Biochemist: The target is a glutaredoxin from Xanthomonadaceae: MDEAELAISHSTPGQRFDGATQAPACAVAPAPKPQAITTDPRAVEFVHGIVRDKPVVLFALEWCEFCWAVRKFFARMAIPYESVDLDSVRYQADDMGLKIRDVLRHDFKAPTIPQVFIGGERVGGSTELFDAMRSGALRKRLDELGVPYDRAQQLDPYTLLPGWVHPRESA

The starting design is a 64-residue minibinder: QLPFPPPPGFYDDEEAFFRELREYLGERRFRRFFRRFYYRPSRRNRRRFYEHFRRNPRALYFYQ

Predicted structure:
């Protein structure tokens, strides 16, 4: 379902990413400690396998505004990608989604969501992806990998990030 | 912090869920979080959000 992605496209200018601690990412909720010190071998195999085998991989949440911006970016650029929606029912059994997130944190030093991998290498979150688009580094990397994209698209990806207009509190 | 397991009544119905989520997140985060999946408020999106977490309560650990 992509209706939420369309809603994000109307974000207010003047994004709120001017502080080092204000990275544009869905924050990782403080536990009650679901964290195991050891990472689950099945989750290790899954993460390392998918980033190795798929040229563009997005680790995301279904209800995350920054993930919506990344998905919209990939759609606007016509970039094919594999989406791992950690909070979906697909990853619910045995807390697989949470175990996958632990692997991202421990093996890839990626504590936030979204996280993008291209050609088996971590790009980072939405900021790093969008900076790579602005600089031309993303296009270069996609070309090296033979990944198709809309070469005529001149989107500034930062226009896809959310801004806040006062939402309804009472209903 | 969301209690785990959720308190009694948390998933009884859509209104109870949003009331308790508002309490958990606080007013500021609730407005931002609620806004994140609406371009325009709709009962369908509100219901889909509720159903998502009812089916997968531990998914709340991914959100602030």
């Amino acid at each position: 379902m992509d209706e939420a992605e369309l809603a994000i496209s109307h974000s207010t200018p003047g994004q709120r990413f001017d502080g080092a601690t204000q990275a544009p990412a869905c924050a990782v909720a403080p536990a009650p400690k679901p964290q195991a010190i050891t990472t689950d071998p099945r989750a290790v195999e899954f993460v390392h396998g998918i980033v190795r085998d798929k040229p563009v991989v997005l680790f995301a949440l279904e209800w995350c505004e920054f993930c919506w911006a990344v998905r919209k970016f990939f759609a606007r650029m016509a970039i094919p990608y594999e989406s791992v929606d950690l909070d979906s029912v697909r990853y619910q059994a045995d807390d697989m989604g949470l175990k996958i997130r632990d692997v991202l944190r421990h093996d890839f030093k990626a504590p936030t969501i979204p996280q993008v991998f291209i050609g088996g290498e971590r790009v980072g979150g939405s900021t790093e992806l969008f900076d790579a688009m602005r600089s031309g580094a993303l296009r270069k990397r996609l070309d090296e990998l033979g990944v198709p994209y809309d070469r005529a698209q001149q989107l500034d990806p930062y226009t896809l990030l959310p801004g806040w207009v006062h939402p309804r509190e009472s209903a | 912090q969301l209690p785990f397991p959720p308190p009694p009544g948390f998933y009884d119905d859509e209104e109870a869920f949003f009331r308790e989520l508002r309490e958990y997140l606080g007013e500021r985060r609730f407005r931002r979080f609620f806004r994140r999946f609406y371009y325009r408020p709709s009962r369908r999106n509100r219901r889909r959000f509720y159903e998502h977490f009812r089916r997968n309560p531990r998914a709340l650990y991914f959100y602030q």

Where do they meet?

Structural biologist: Every structure and binding effect here is computed rather than measured. Binder helices 3, 4 and 5 gather around W63, a tryptophan in a target loop. Helix 3 also reaches target E65, W68 and W164, helix 4 meets the acidic E62 and D87, and helix 5 covers a hydrophobic patch formed by L61, L86 and L98. Each step modifies the best design so far, the incumbent, and is judged against it.

Biochemist: What happens with R36→F and Q64→V in the binder?

Structural biologist: R36, in helix 3, forms a salt bridge with target E65 and touches W164, while the binder's terminal Q64 has no steady partner. The pair brings a large predicted gain and is kept. The binder shifts, setting F36 against target W63, E65 and W68, and binder N45 against W63. A phenyl ring plausibly suits those tryptophans, though this step cannot apportion the credit.

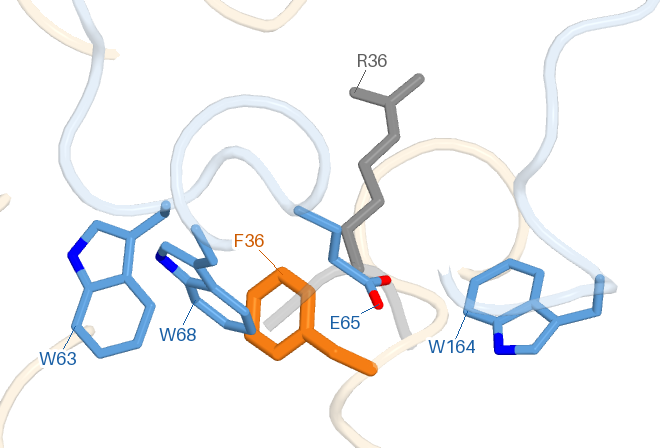
R36→F beside target W63, E65, W68 and W164, with the old side chain gray, the new one orange and target residues blue. The close-ups each come from a single predicted structure, whose polar contacts are dashed; the description keeps to bonds found in a majority of the models.

Biochemist: And restoring the binder's glutamine, V64→Q?

Structural biologist: V64 makes no lasting contact with the target. Predicted affinity falls without it, so valine stays. Glutamine only grazes target V28 in a shifted pose. Valine evidently contributes alongside F36, although the contacts don't explain how.

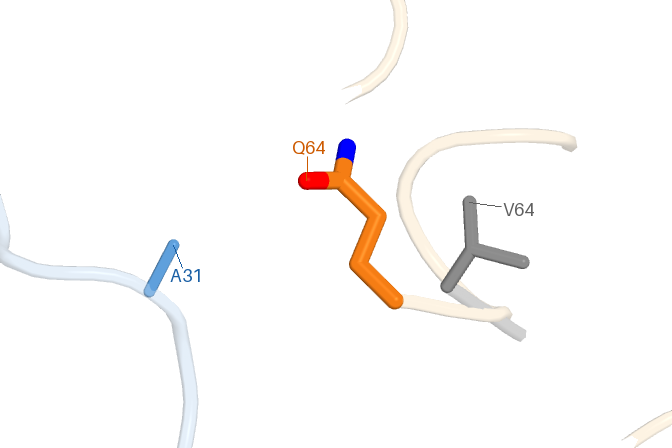
V64→Q, shown with target A31.

Biochemist: What about Y39→L in binder helix 3?

Structural biologist: Y39 rests against target W164. The change is computed to be unfavorable and is dropped. Leucine still reaches W164 as the binder moves, which suggests that hydrophobic contact alone cannot replace tyrosine's flat ring or hydroxyl.

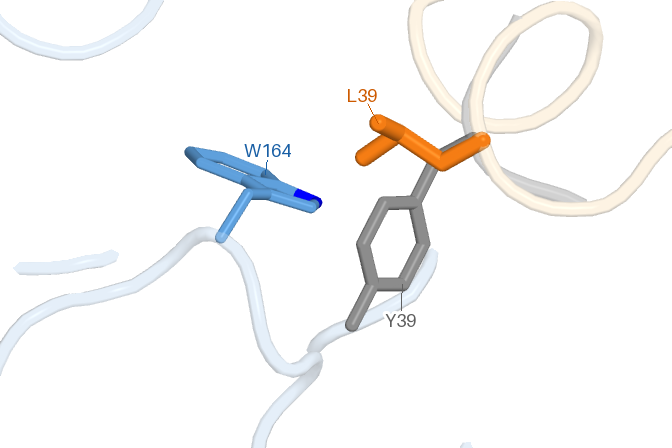
Y39→L next to target W164.

Biochemist: How does the binder fare with R55→L and V64→F?

Structural biologist: R55, in helix 4, touches target V89 and hydrogen-bonds to Q92 through its own backbone; binder V64 has no regular partner. Together the changes are expected to reduce affinity, and neither stays. L55 merely brushes target Q92, and F64 target P30, although binder F37 regains contact with W63. Loosening around Q92 may contribute, but the two effects aren't separated.

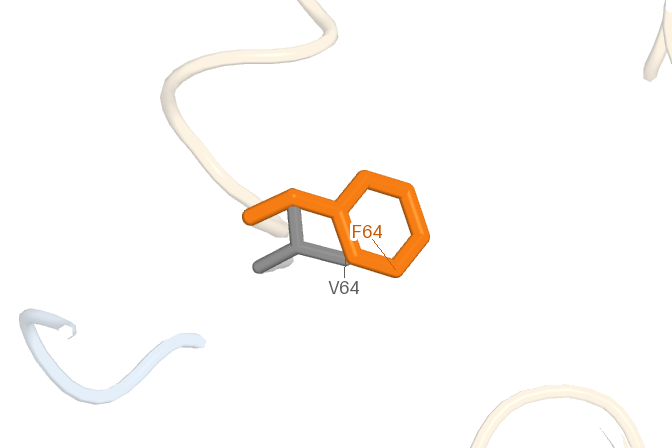
V64→F, with no target residue near enough to draw.

Biochemist: Suppose the binder takes Y39→P and H52→Y.

Structural biologist: Y39 leans on target W164. H52, in helix 4, lies against target E62, W63 and D87, hydrogen-bonding to both acids. The result is a predicted loss, so the incumbent stands. Y52 keeps those neighbors but trades the E62 bond for one to the target's S88 backbone. P39 has no steady contact, and binder N45 and N56 lose their earlier partners. Proline may distort helix 3, though either change could be responsible.

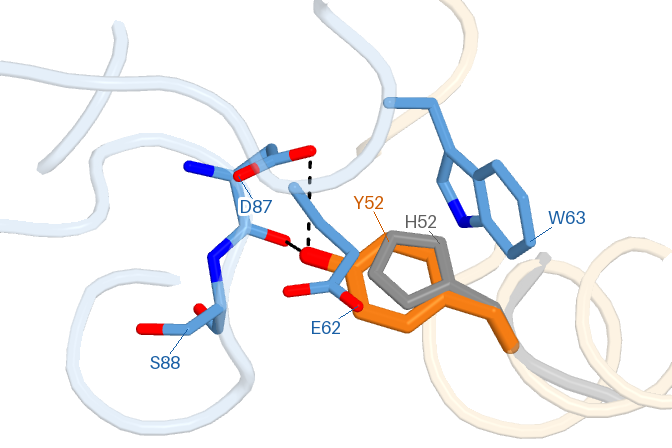
H52→Y among target E62, W63, D87 and S88.

Biochemist: What does adding a hydroxyl to the binder, F36→Y, do?

Structural biologist: F36 sits against target W63, E65 and W68. Tyrosine is predicted to destabilize the complex and is set aside. Its ring meets W68 and W164, leaving W63 and E65. Perhaps the polar hydroxyl is hard to accommodate where the plain ring fits.

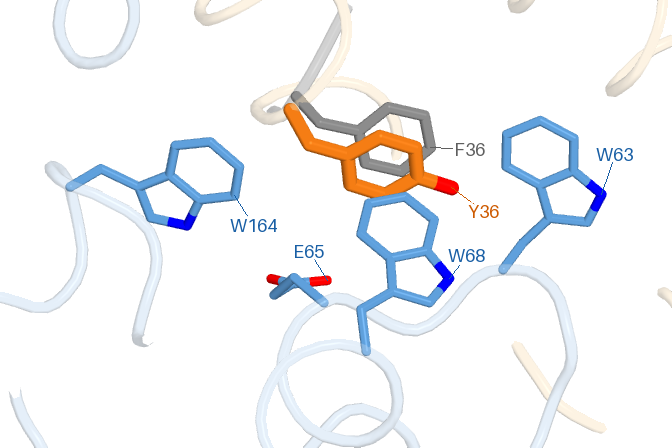
F36→Y with target W63, E65, W68 and W164.

Biochemist: And F49→L in binder helix 4?

Structural biologist: F49 presses against target W63. Predicted affinity falls sharply, so phenylalanine remains. The variant cannot be placed reliably on the target, leaving no new contacts to describe. I infer that W63 needs a broad aromatic partner here.

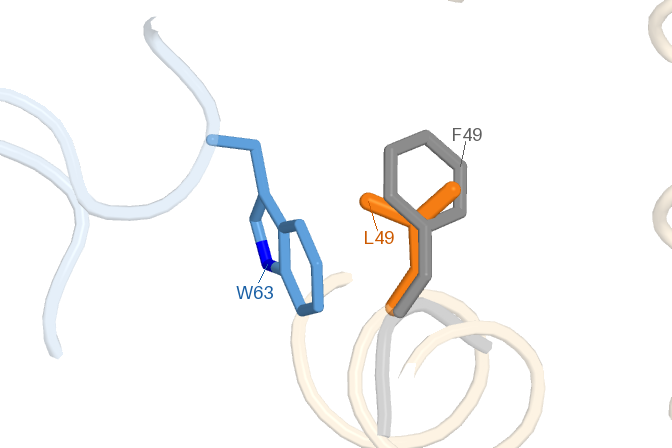
F49→L overlaid on the incumbent's pose, beside target W63.

Biochemist: What about the same substitution in binder helix 2, F33→L?

Structural biologist: F33 has no persistent contact with the target. This change is computed to be favorable and joins the incumbent. L33 has none either, so direct contacts offer no explanation. The pose moves, possibly because the binder's own helices settle differently.

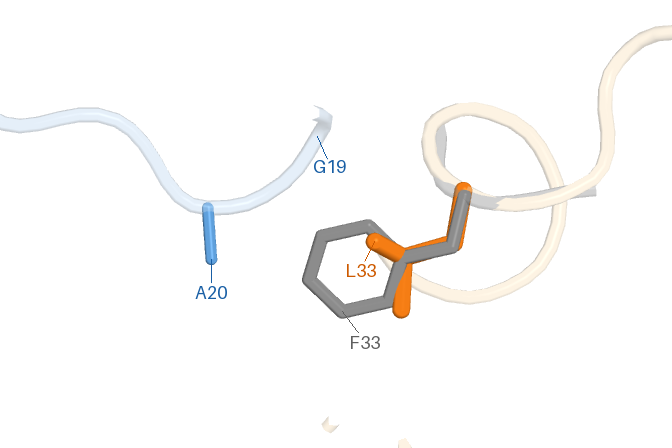
F33→L, shown with target G19 and A20.

Biochemist: How do binder changes Y11→F and F62→L turn out?

Structural biologist: Y11 is a loop residue with no steady target partner. F62, in helix 5, covers target L61, L86, D87, G97, L98 and R101. Predicted affinity rises, and both are carried forward. F11 stays unengaged, while L62 retains all those neighbors except G97. Binder R58 gains contact with target L98, and binder N56 loses its bond to the D87 backbone. Leucine may fit this leucine-lined patch more comfortably than a rigid ring.

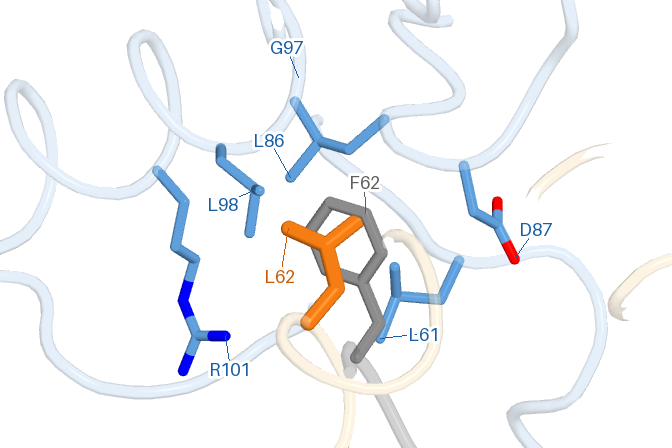
F62→L amid target L61, L86, D87, G97, L98 and R101.

Biochemist: What if the binder keeps F11 but takes L62→F?

Structural biologist: L62 contacts target L61, L86, D87, L98 and R101. Reverting it gives a large predicted loss, so leucine stays. The ring recovers G97, but binder Y39 loses its contact and hydrogen bond with target E65, and binder R58 leaves L98. This isolates leucine's value: the bulkier residue touches more locally, yet seems to displace other parts of the interface.

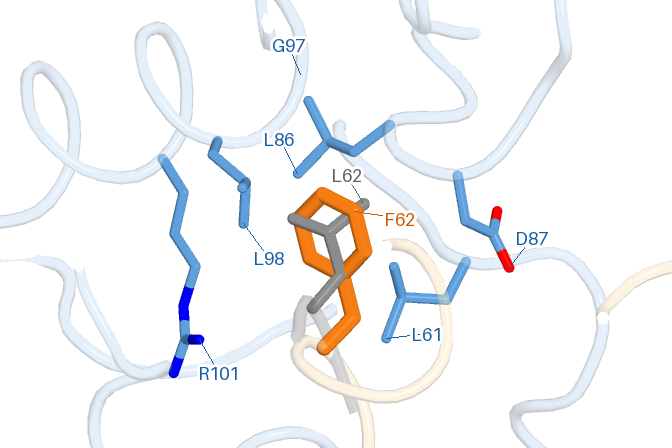
L62→F amid target L61, L86, D87, G97, L98 and R101.

Biochemist: What comes of Y39→A in the binder?

Structural biologist: In this incumbent, Y39 hydrogen-bonds to target E65 and also touches P162 and W164. Alanine is expected to reduce affinity greatly and is discarded. No dependable pose emerges. A methyl group presumably cannot span the surface that tyrosine covers.

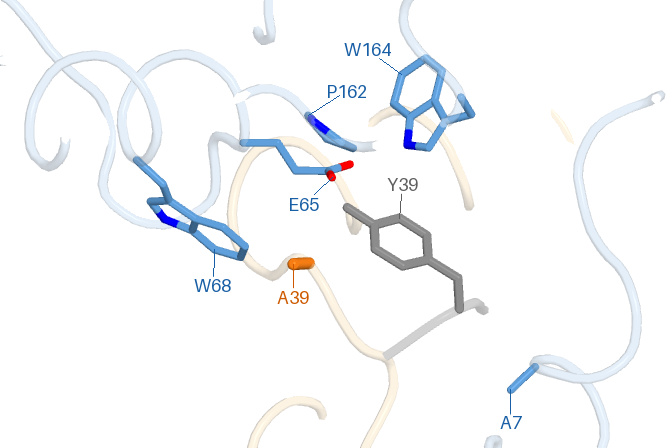
Y39→A overlaid on the incumbent's pose, near target E65, W68, P162 and W164.

Biochemist: And binder R29→E together with V64→Q?

Structural biologist: R29, in helix 2, has no stable target contact, and V64 now skims target V28, A29 and P30. Predicted affinity is essentially unchanged, and the incumbent stays. E29 finds no partner, while Q64 grazes target A27 and A29. The earlier cost of glutamine may depend on the surrounding design, or E29 may offset it.

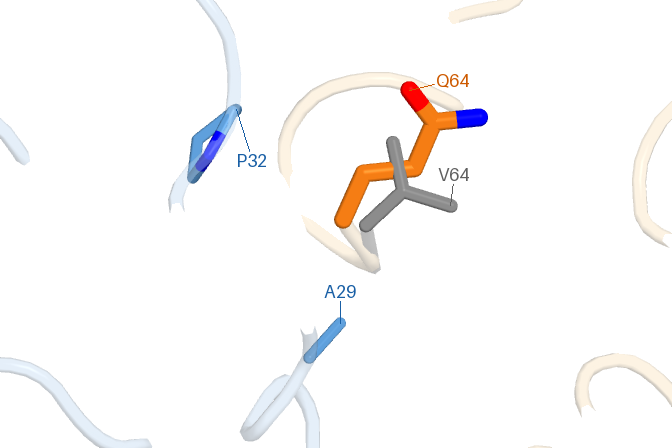
V64→Q near target A29 and P32.

Biochemist: What does P6→L do in the binder's opening loop?

Structural biologist: P6 has no sustained contact with the target. Leucine is predicted to stabilize the complex and is adopted. It makes no steady contact itself, but the binder resettles: its R35 forms a salt bridge with target E65, its F36 reaches W164 and its F53 meets W63. Meanwhile, binder F36 and Y39 give up hydrogen bonds to E65. Releasing proline's backbone constraint may permit this indirect rearrangement.

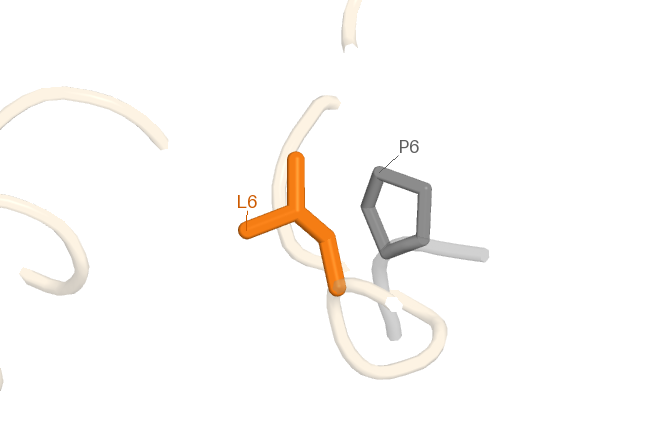
P6→L, with no target residue within drawing distance.

Biochemist: How about R40→K and R58→K, which preserve the binder's charge?

Structural biologist: R40, in a loop, touches target W164, and R58, in helix 5, forms a salt bridge with target D95. The pair is computed to be about neutral and isn't retained. K58 keeps the bridge and adds target L98, while K40 loses W164. Target E65 exchanges its bridge to binder R35 for a hydrogen bond to Y39. Gains and losses may cancel, and either positive side chain seems to serve D95.

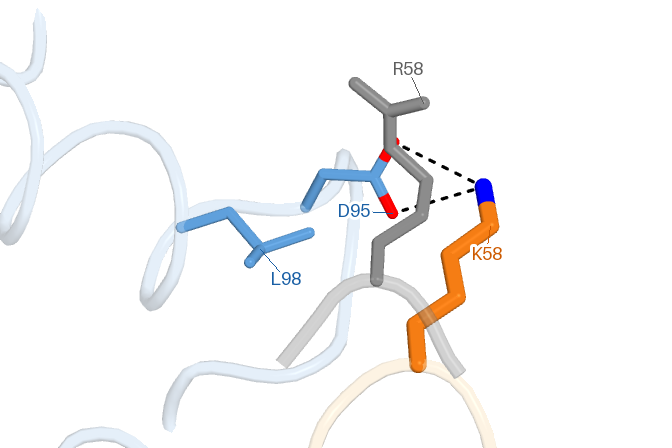
R58→K beside target D95 and L98.

Biochemist: What follows from F37→E and Y38→S in binder helix 3?

Structural biologist: Neither aromatic residue steadily touches the target in the incumbent. Predicted affinity falls steeply, and both changes are rejected. The replacements make no steady contact either, but the binder shifts, losing its R35 bridge to target E65, its F53 contact with W63 and its N56 bond to the S88 backbone. One or both rings may support the binder's own fold.

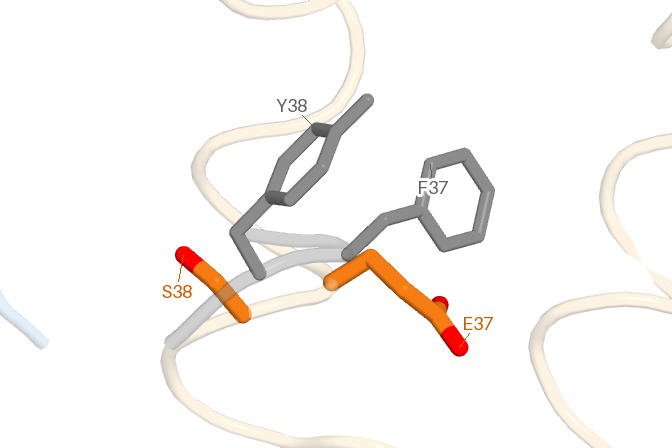
F37→E and Y38→S, with no target residue close enough to show.

Biochemist: And F49→I with L62→E in the binder?

Structural biologist: F49 lies on target W63. L62 occupies the target's leucine patch, and its backbone hydrogen-bonds to R101. This step is computed to be strongly unfavorable, so the incumbent holds. There is no trustworthy pose to inspect. Removing the ring and putting a charge among leucines could both be costly, but their shares are unknown.

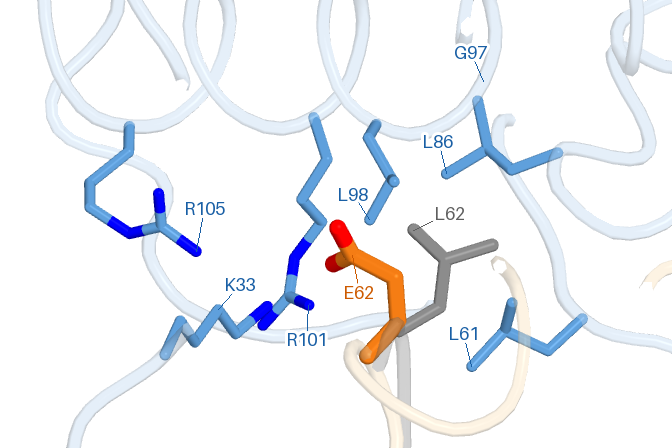
L62→E overlaid on the incumbent's pose, with target residues including L61, L86, L98 and R101.

Biochemist: What does binder Y39→P do by itself?

Structural biologist: Y39 now contacts just target W164. Proline is predicted to destabilize the complex severely and is not kept. The variant has no reliable placement. Proline removes both the aromatic ring and a backbone hydrogen-bond donor; since leucine and alanine also bring predicted losses, helix distortion is probably only part of the reason.

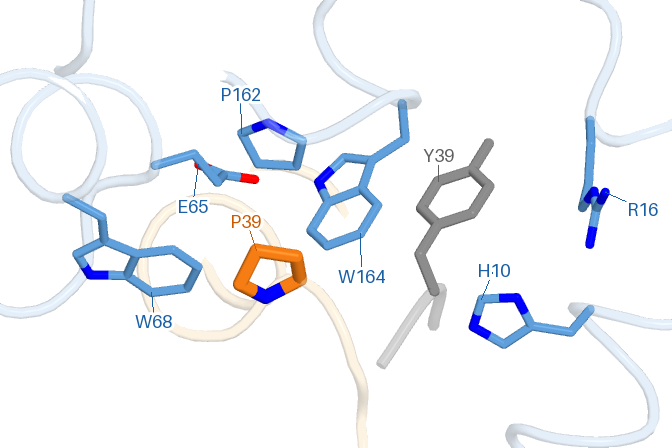
Y39→P overlaid on the incumbent's pose, near target E65, W68, P162 and W164.

Biochemist: How do F4→L and R55→F affect the binder?

Structural biologist: F4, in the opening loop, has no regular target partner, while R55 bonds through its backbone to target Q92. Predicted affinity holds about level, and the incumbent remains. L4 is likewise unengaged, F55 preserves the bond, and binder R58 picks up target L98. A backbone bond can survive a very different side chain, though the earlier variant with L55 shows that it needn't.

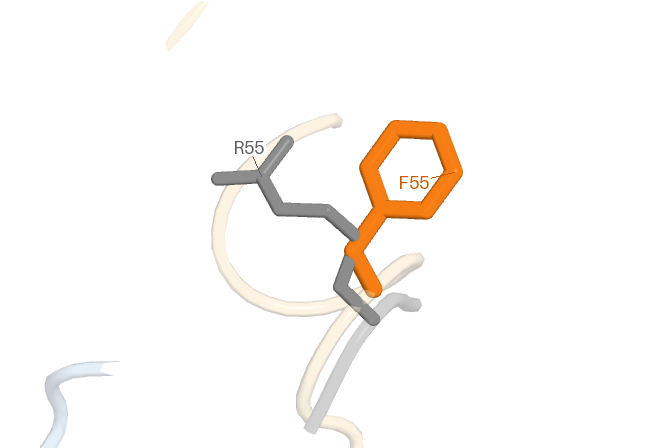
R55→F, with no target residue near enough to appear.

Biochemist: Which design comes out best overall?

Structural biologist: The one carrying P6→L, Y11→F, F33→L, R36→F, F62→L and Q64→V. Its interface is modelled with confidence, and it shows a large predicted gain over the start. Its sequence is: QLPFPLPPGFFDDEEAFFRELREYLGERRFRRLFRFFYYRPSRRNRRRFYEHFRRNPRALYLYV

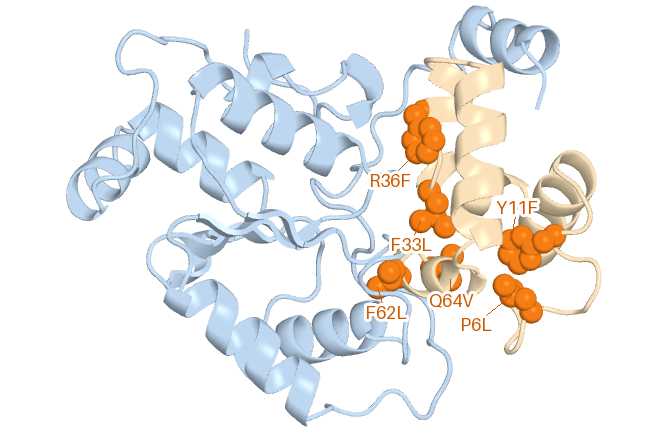
The whole final complex, with the target pale blue, the binder pale orange and side chains that differ from the start as orange spheres.

Biochemist: So what does this target want from a binder?

Structural biologist: The predictions favor aromatic side chains against its tryptophans: binder F36 between target W63, W68 and W164, binder F49 on W63, and binder Y39 on W164. At the target's leucine patch, they favor leucine over phenylalanine in binder position 62. Polar contacts complete the modelled interface, with binder H52 and Y63 hydrogen-bonding around target E62 and D87, and positive residues at binder positions 35 and 58 pairing with target E65 and D95, though no step isolates their value.

Within the binder, the predictions argue against tyrosine at 36, losing the ring at 39 or 49 and, on evidence from paired changes only, an acid at 62 or polar replacements at 37 and 38. They also favor L6, L33 and, depending on context, V64, so positions with little or no target contact deserve attention too.